# Mutating a minibinder against YajD

The target was the putative HNH nuclease YajD from Companilactobacillus.

Target sequence: MFVRRCKHSGCHNLVSGNSPFCSKHMADLSAYEERIAKQRSHIKRHQQEYNATARAANDERKQRDGFYHSIEWKHIRLSVLERDNYVCQYCYRFGIVRPANTVDHIVPGQVAPELIRDTSNLATICRECHRRKTDWEHKFYHTGYKNNNQKIQKDILLKGISELPNFSK

Starting binder: MDEEFEEFVRKFEKAGNEEEEFEAYKEYFKKVEGEENEETLRFYFKSFIKAVRKVIERRRRRQ

Predicted starting complex, target first:
Amino acid sequence: MFVRRCKHSGCHNLVSGNSPFCSKHMADLSAYEERIAKQRSHIKRHQQEYNATARAANDERKQRDGFYHSIEWKHIRLSVLERDNYVCQYCYRFGIVRPANTVDHIVPGQVAPELIRDTSNLATICRECHRRKTDWEHKFYHTGYKNNNQKIQKDILLKGISELPNFSK
Amino acid sequence: MDEEFEEFVRKFEKAGNEEEEFEAYKEYFKKVEGEENEETLRFYFKSFIKAVRKVIERRRRRQ
């Protein structure tokens, strides 16, 4: 049997069993139990919100992954590469003709899923610009792993290459 | 990225024919993106060279 102190502030009485308060401070029990129930309810609600958010994000990612293996995507990708002359558009903006064979979303699909097929939101990008753009996107849109507790920022979308930082440097 | 492009431009401008231009392009693409398949590169080359000539012409007008 465990013996512990009464939880009333400044009380030195000992209690046994499951009671948090001695006989003198049993009036505190109702408020204490309500506070604990509220705390548990808050933790439960937070856990439920987290689980629902994570499941929804996971389902969306699986749908995007399926699209990128589709014949539709392969045709769109080729049309964008040919439109861009297999030149990184982020370098080209600054007078550098750098070859590239990757197509990327100007606004990420996680941020604007409605633009995932929109060729005006697609551009040819080289490996270096892609790496720098990804790092910038994680900060600007809150899409990185280190920002897991932050809401994805969807209020300001930078839809044109000319609005973005110089990733060629 | 300027350095690799400038090296390419020097070799491209020295080229005396389209095949020498392609060799400069092949070396450039391999260096910066790792693409080595020659058939693939020849397919890309037709589109890519349009952008190169445009930038080089623009530079000549400024110099």

All structures and binding effects described here were computed, and none was measured.

## Asp2Ser/Phe5Tyr/Ser47Pro

The binder's Asp2, in the opening loop, lay against target Ile96, Phe5 in helix 1 against target Ile96 and Val97, and Ser47 in helix 3 against target Asn85. With all three mutated, computed binding went far down from the start. No reliable pose emerged, possibly because proline disrupted helix 3.

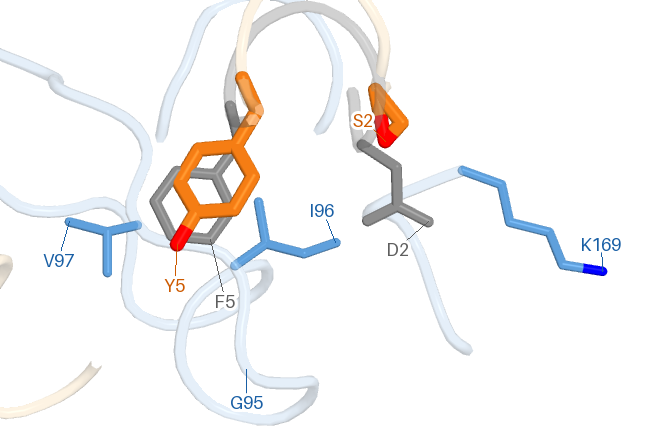
Phe5Tyr and Asp2Ser, with old side chains gray, new ones orange, and target Gly95, Ile96, Val97 and Lys169 blue. Throughout, dashed lines are the polar contacts of just the one model drawn; the discussion ignores those that don't recur across predictions.

## Phe29Trp

Phe29 in helix 2 rested on target Pro99 and Asn101. Tryptophan increased predicted affinity, and this variant became the running best. The larger ring kept those partners and also reached target Tyr86 and Ala100, so broader packing probably helped. Elsewhere, binder Asp2 gained a salt bridge to target Arg98, while binder Met1 lost contacts.

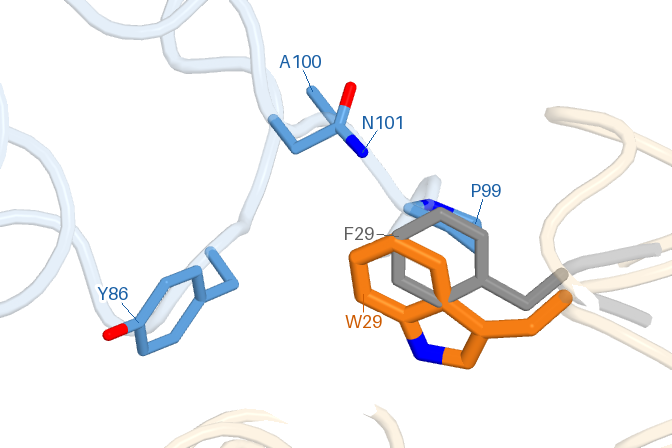
Phe29Trp with target Tyr86, Pro99, Ala100 and Asn101.

## Phe5Tyr/Tyr44Phe/Phe48Ser

Phe5 touched target Ile96 and Val97; in helix 3, Tyr44 met target Tyr86 and Asn101, and Phe48 covered target Val87, Val97, Arg98 and Pro99. The variant badly underperformed the running best in silico. Tyr5 hydrogen-bonded to the target's Val97 backbone, but binder Tyr28 stopped doing so. Phe44 kept only target Tyr86, and Ser48 scarcely reached the surface, probably leaving a hydrophobic patch uncovered.

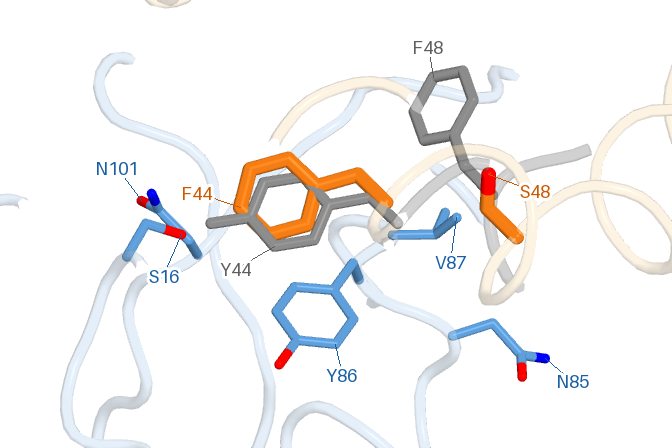
Phe48Ser and Tyr44Phe, the old binder overlaid on the new pose, with target Ser16, Asn85, Tyr86, Val87 and Asn101.

## Tyr44Met

Tyr44, against target Tyr86 and Asn101, was next mutated alone. Predicted affinity stayed about level, and the mutation was not kept. The pose shifted, with Met44 touching only target Tyr86. New packing of binder Phe5 on target Arg98 and Pro99 may have offset lost polar contacts.

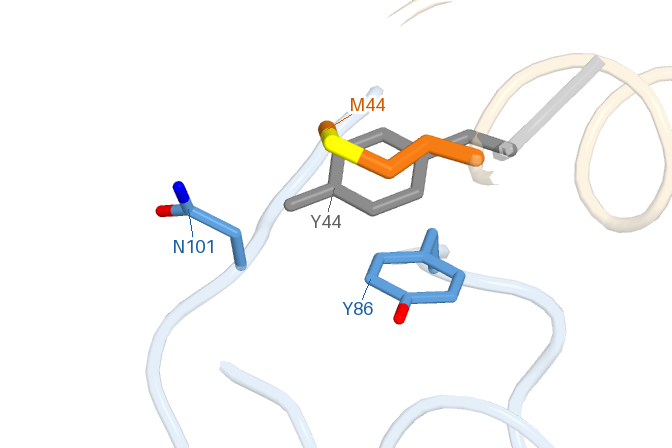
Tyr44Met with target Tyr86 and Asn101.

## Trp29Phe/Glu33Leu/Phe48Tyr

Trp29 and Phe48 both leaned on target Pro99, as did Glu33 in helix 2, which also hydrogen-bonded to target Arg127. Together, the mutations were predicted to impair binding severely. The complex could not be placed with confidence, so contacts offered no explanation.

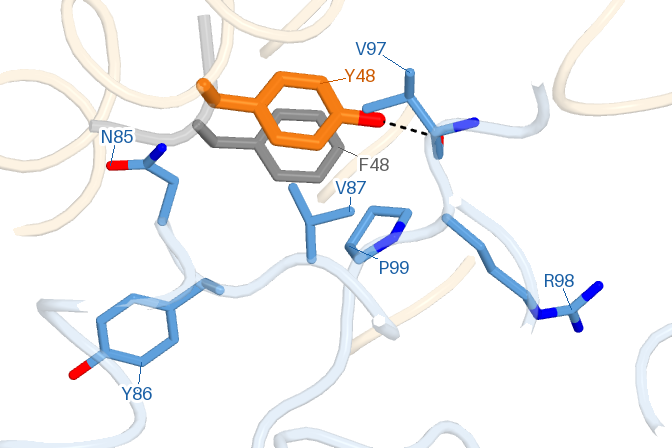
Phe48Tyr with target Asn85, Tyr86, Val87, Val97, Arg98 and Pro99.

## Met1Pro/Val32Thr/Tyr44Met

Terminal Met1 had no stable partner, Val32 in helix 2 lay on target Arg98 and Pro99, and Tyr44 met target Tyr86 and Asn101. Computed binding went up, and all three mutations joined Trp29 in the running best.

Pro1 stayed free, Thr32 only grazed the target, and Met44 kept the tyrosine's partners. Binder Phe43 now reached target Tyr86 as binder Trp29 left it, and binder Tyr28 and Glu33 picked up target Arg98 and Cys126, respectively. Since Tyr44Met alone had changed little, the gain probably needed at least one of its companions.

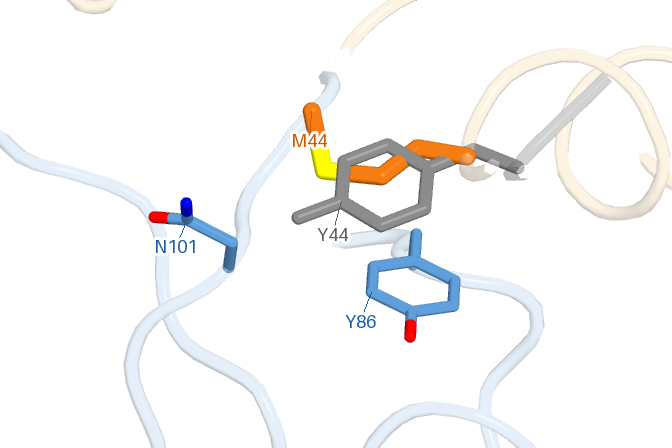
Tyr44Met beside target Tyr86 and Asn101.

## Ala51Lys

Ala51 in helix 3 sat just within reach of target Val87, Tyr92 and Val97. Lysine left computed binding essentially unchanged and was not retained. It lay along target Asn85, Val87 and Tyr92, but the cost of confining a flexible, charged side chain may have cancelled the added packing.

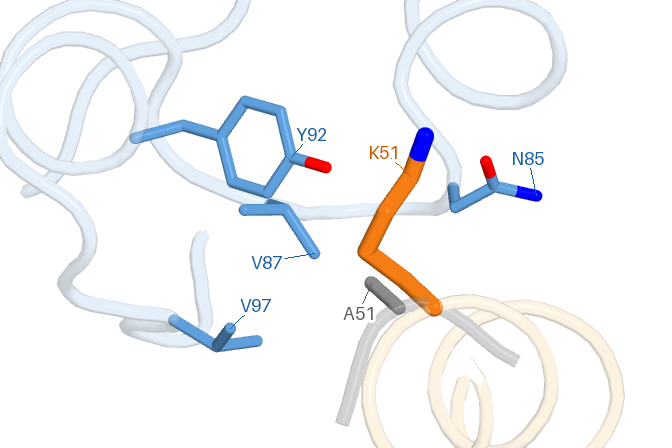
Ala51Lys with target Asn85, Val87, Tyr92 and Val97.

## Phe5Tyr/Trp29Phe/Ser47His

Phe5 contacted target Ile96 and Val97, Trp29 spanned target Pro99 to Asn101, and Ser47 met target Asn85. In silico, the variant roughly matched the running best without replacing it. Phe29 held only target Pro99, a loss perhaps balanced by His47 extending to target Glu82 and Tyr86 and Tyr5 hydrogen-bonding to the target's Gly95 backbone.

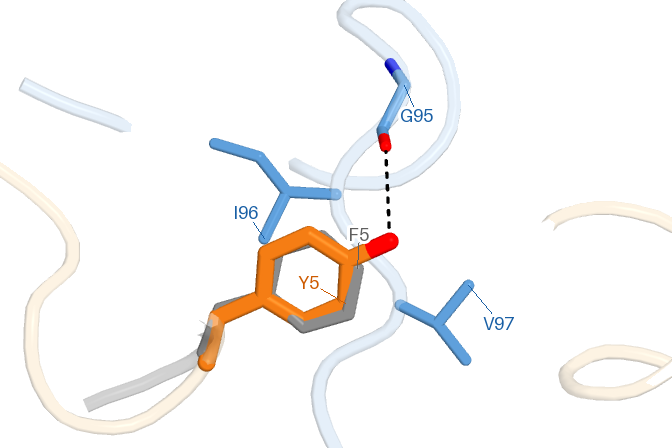
Phe5Tyr with target Gly95, Ile96 and Val97.

## Tyr25Pro/Phe48Gly/Ala51Val

Tyr25 in helix 2 brushed target Pro99, Phe48 covered target Val87, Val97 and Pro99, and Ala51 skirted the same valines. Predicted affinity decreased steeply, with no dependable pose. Proline and glycine both tend to destabilize helices, so the fold may have suffered along with the packing at position 48.

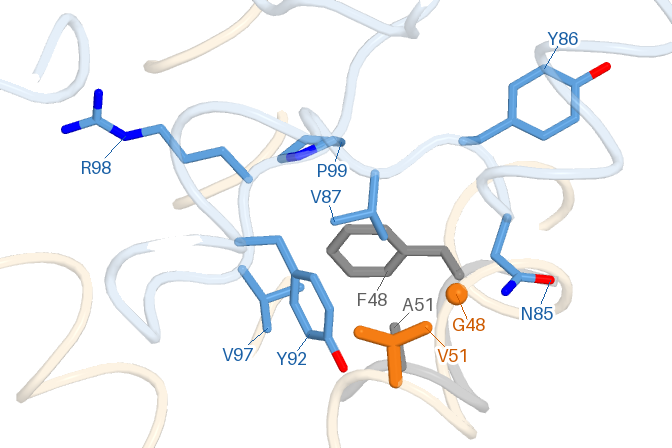
Phe48Gly and Ala51Val with target Asn85, Val87, Tyr92, Val97 and Pro99.

## Phe5Tyr/Thr32Tyr/Phe48Tyr

Phe5 and Phe48 shared target Val97, while Thr32 lightly touched target Arg98, Pro99 and Arg127. The tyrosines were predicted to impair binding. Tyr32 made a backbone hydrogen bond to target Arg127. Tyr5 and Tyr48 both bonded to the target's Val97 backbone while binder Tyr28 lost that bond, suggesting that the new hydroxyls displaced an existing interaction.

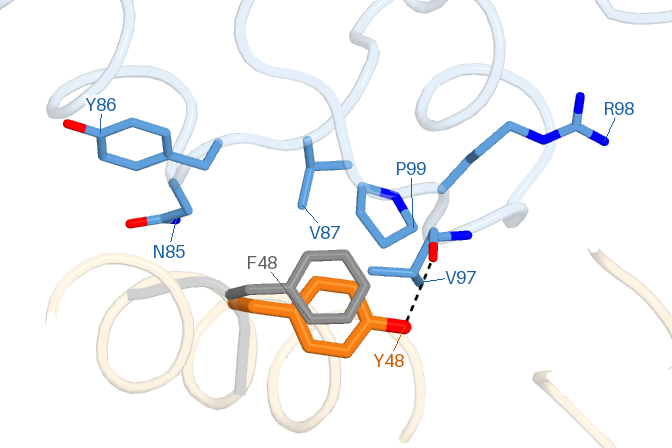
Phe48Tyr with target Val87, Val97, Arg98 and Pro99.

## Glu4Leu/Trp29Phe/Ser47His

Glu4 in helix 1 formed a salt bridge with target Arg98, Trp29 covered target Pro99 to Asn101, and Ser47 touched target Asn85. Computed binding hardly moved, and the running best stood. Leu4 gave up the bridge and Phe29 kept only target Pro99, while His47 again added target Glu82 and Tyr86, possibly compensating.

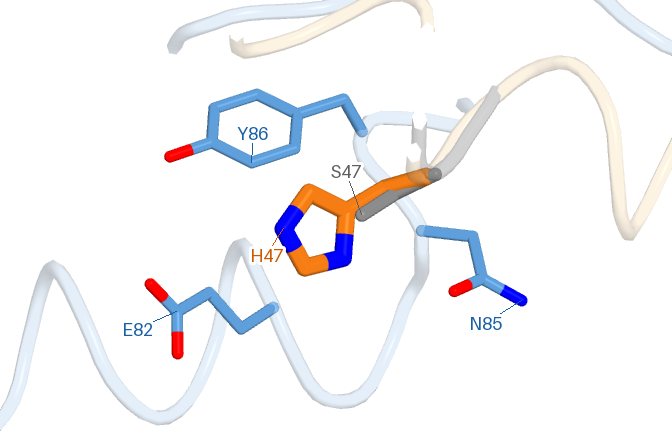
Ser47His with target Glu82, Asn85 and Tyr86.

## Glu36Asp/Phe43Tyr/Ala51Val

Loop residue Glu36 grazed target Asn101, Phe43 in helix 3 leaned on target Tyr86, and Ala51 lay near target Val87, Tyr92 and Val97. The mutations had little effect on predicted affinity and were dropped. Asp36 remained peripheral, Tyr43 added a hydrogen bond to target Glu82, and Val51 packed more fully. The contacts did not explain why no gain followed.

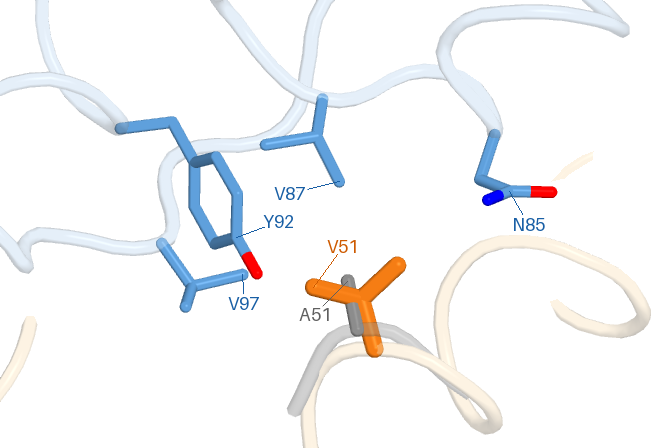
Ala51Val with target Asn85, Val87, Tyr92 and Val97.

## Tyr28Lys/Phe43Leu/Ala51Arg

Tyr28 in helix 2 lay along target Val97 to Pro99, hydrogen-bonded to the Val97 backbone; Phe43 met target Tyr86, and Ala51 bordered target Val87. This variant greatly underperformed in silico and had no trustworthy pose. Removing aromatic rings while bringing charges to a largely hydrophobic patch was a plausible cause.

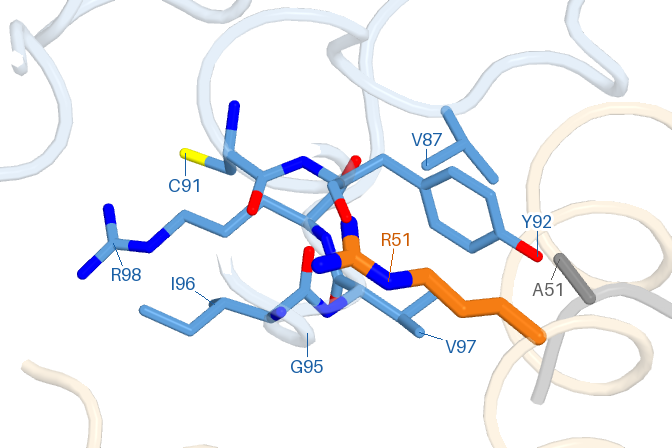
Ala51Arg, overlaid on the earlier pose, with target Val87, Tyr92, Ile96 and Val97.

## Glu33Asp/Phe48Leu/Ala51Ile

Glu33 engaged target Cys126 and Arg127, Phe48 covered target Val87, Val97 and Pro99, and Ala51 made only glancing contact. Computed binding went down sharply. Asp33 had just a backbone hydrogen bond to target Arg127, and Leu48 kept only target Pro99. Ile51 covered the target valines, but apparently could not make up for the shorter side chains.

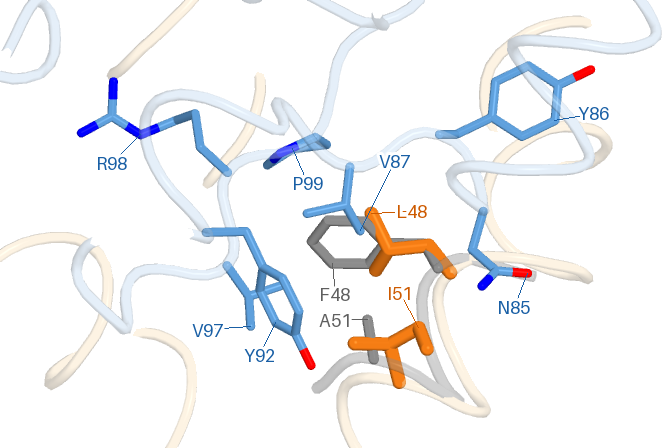
Phe48Leu and Ala51Ile with target Asn85, Val87, Tyr92, Val97 and Pro99.

## Arg58Lys

Arg58, late in helix 3, only skimmed target Tyr92. Lysine was predicted neither to improve nor to impair binding, and was not carried forward. It found no lasting partner, suggesting that this position contributed little.

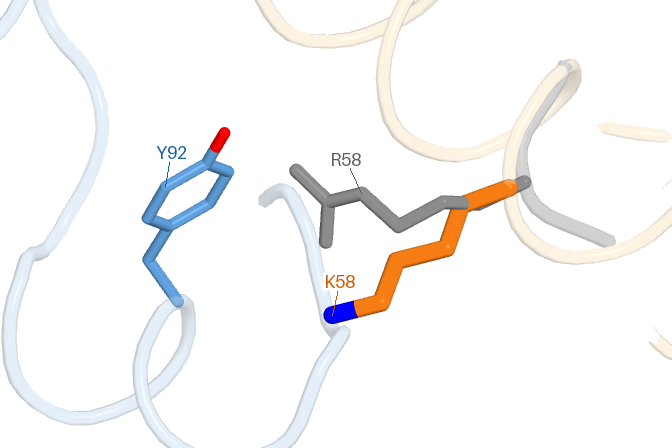
Arg58Lys with target Tyr92.

## Thr32Pro/Phe43Trp/Val55Ile

Thr32 grazed target Arg98, Pro99 and Arg127, Phe43 met target Tyr86, and Val55 in helix 3 sat on target Tyr92 and Val97. A large decrease in predicted affinity followed. Ile55 kept its partners, but Trp43 made only faint contact and Pro32 none that lasted. Proline may have distorted helix 2, since neighboring Glu33 lost target Cys126 and its bond to the target's Arg127 backbone.

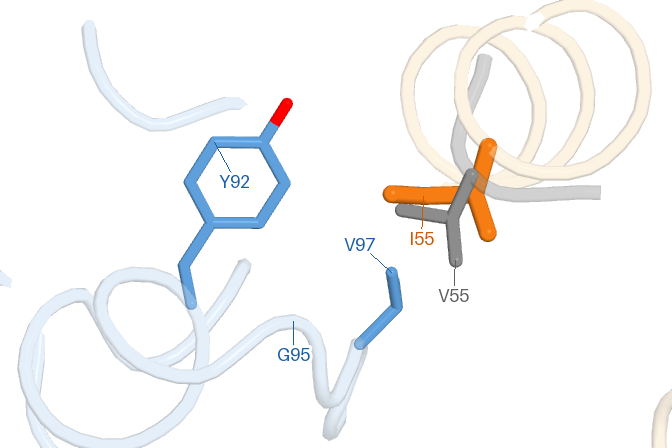
Val55Ile with target Tyr92, Gly95 and Val97.

## Glu4Arg

This mutation reversed the charge of Glu4, which paired with target Arg98. Predicted affinity held about steady, and glutamate stayed. Arg4 sat near the like-charged target Arg98 but formed a salt bridge with target Glu128, plausibly an even trade.

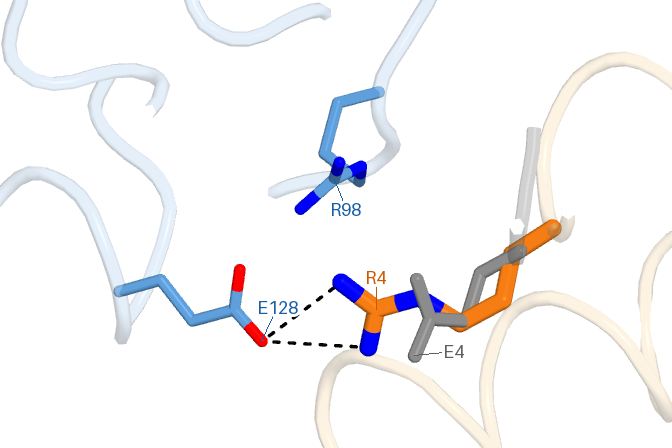
Glu4Arg with target Arg98 and Glu128.

## Phe5Ile/Thr32Tyr/Arg58Tyr

Phe5 lay across target Ile96 and Val97, while Thr32 and Arg58 brushed the target around Arg98 and Tyr92, respectively. The variant underperformed by a wide margin in silico. Ile5 kept only target Ile96, Tyr58 had no stable partner, and Tyr32 met target Arg98 as binder Tyr28 lost it. Poorer packing along this target loop may have been responsible.

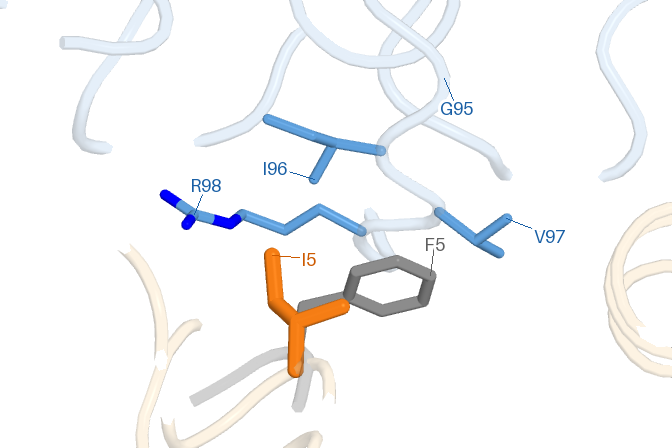
Phe5Ile with target Gly95, Ile96, Val97 and Arg98.

## Phe43Gln

Phe43 rested against target Tyr86. With glutamine there, computed binding went down. Gln43 made no steady contact, and binder Asp2 lost target Ile96. As a lone mutation, it suggested that aromatic packing against target Tyr86 mattered.

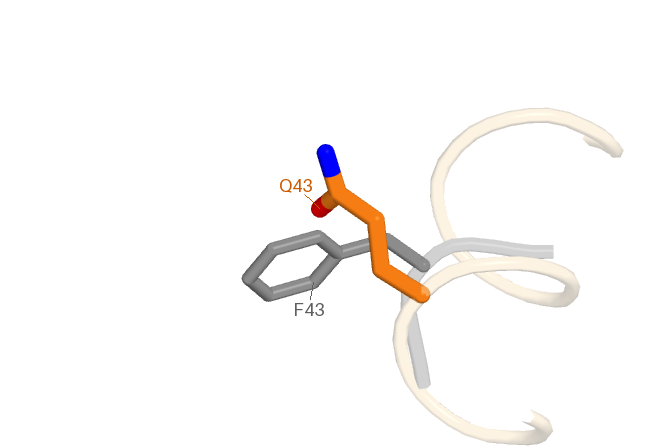
Phe43Gln, the old binder overlaid on the new pose, with no target residue close enough to draw.

## Met1Pro/Phe29Trp/Val32Thr/Tyr44Met

The overall best carried these four mutations. It far outperformed the starting binder in silico, with a confidently predicted interface.

Final binder: PDEEFEEFVRKFEKAGNEEEEFEAYKEYWKKTEGEENEETLRFMFKSFIKAVRKVIERRRRRQ

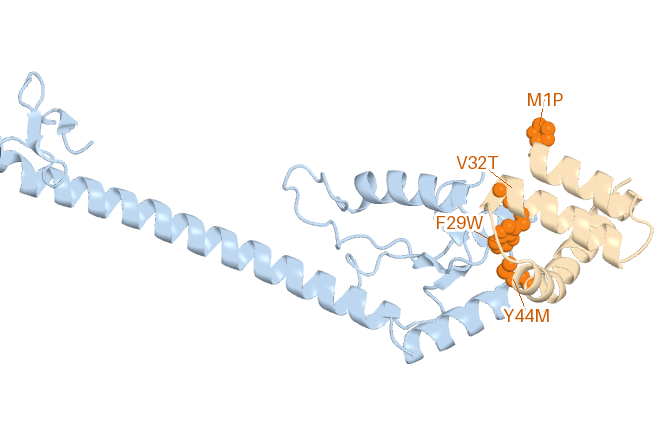
The final complex, with the target pale blue, the binder pale orange and side chains changed from the start as orange spheres.

## What the predictions favored

The predictions favored aromatic cover for the target loop from Ile96 to Asn101, supplied by binder Phe5, Tyr28, Trp29 and Phe48, with Tyr28 also hydrogen-bonding to its backbone. Tryptophan at 29 helped on its own, although phenylalanine was tolerated in variants carrying His47. Target Tyr86 was well served by an aromatic ring at binder position 43, alongside Met44. Binder Glu33 held target Cys126 and Arg127, and binder Val55 gave hydrophobic cover to target Tyr92 and Val97.

Binder positions 4, 51 and 58 each accepted a single mutation without predicted gain. The changes to avoid were glutamine at 43 and, less certainly because they came only in combinations, proline within a helix, tyrosine at 32, isoleucine at 5, and replacement of Tyr28, Glu33 or especially Phe48.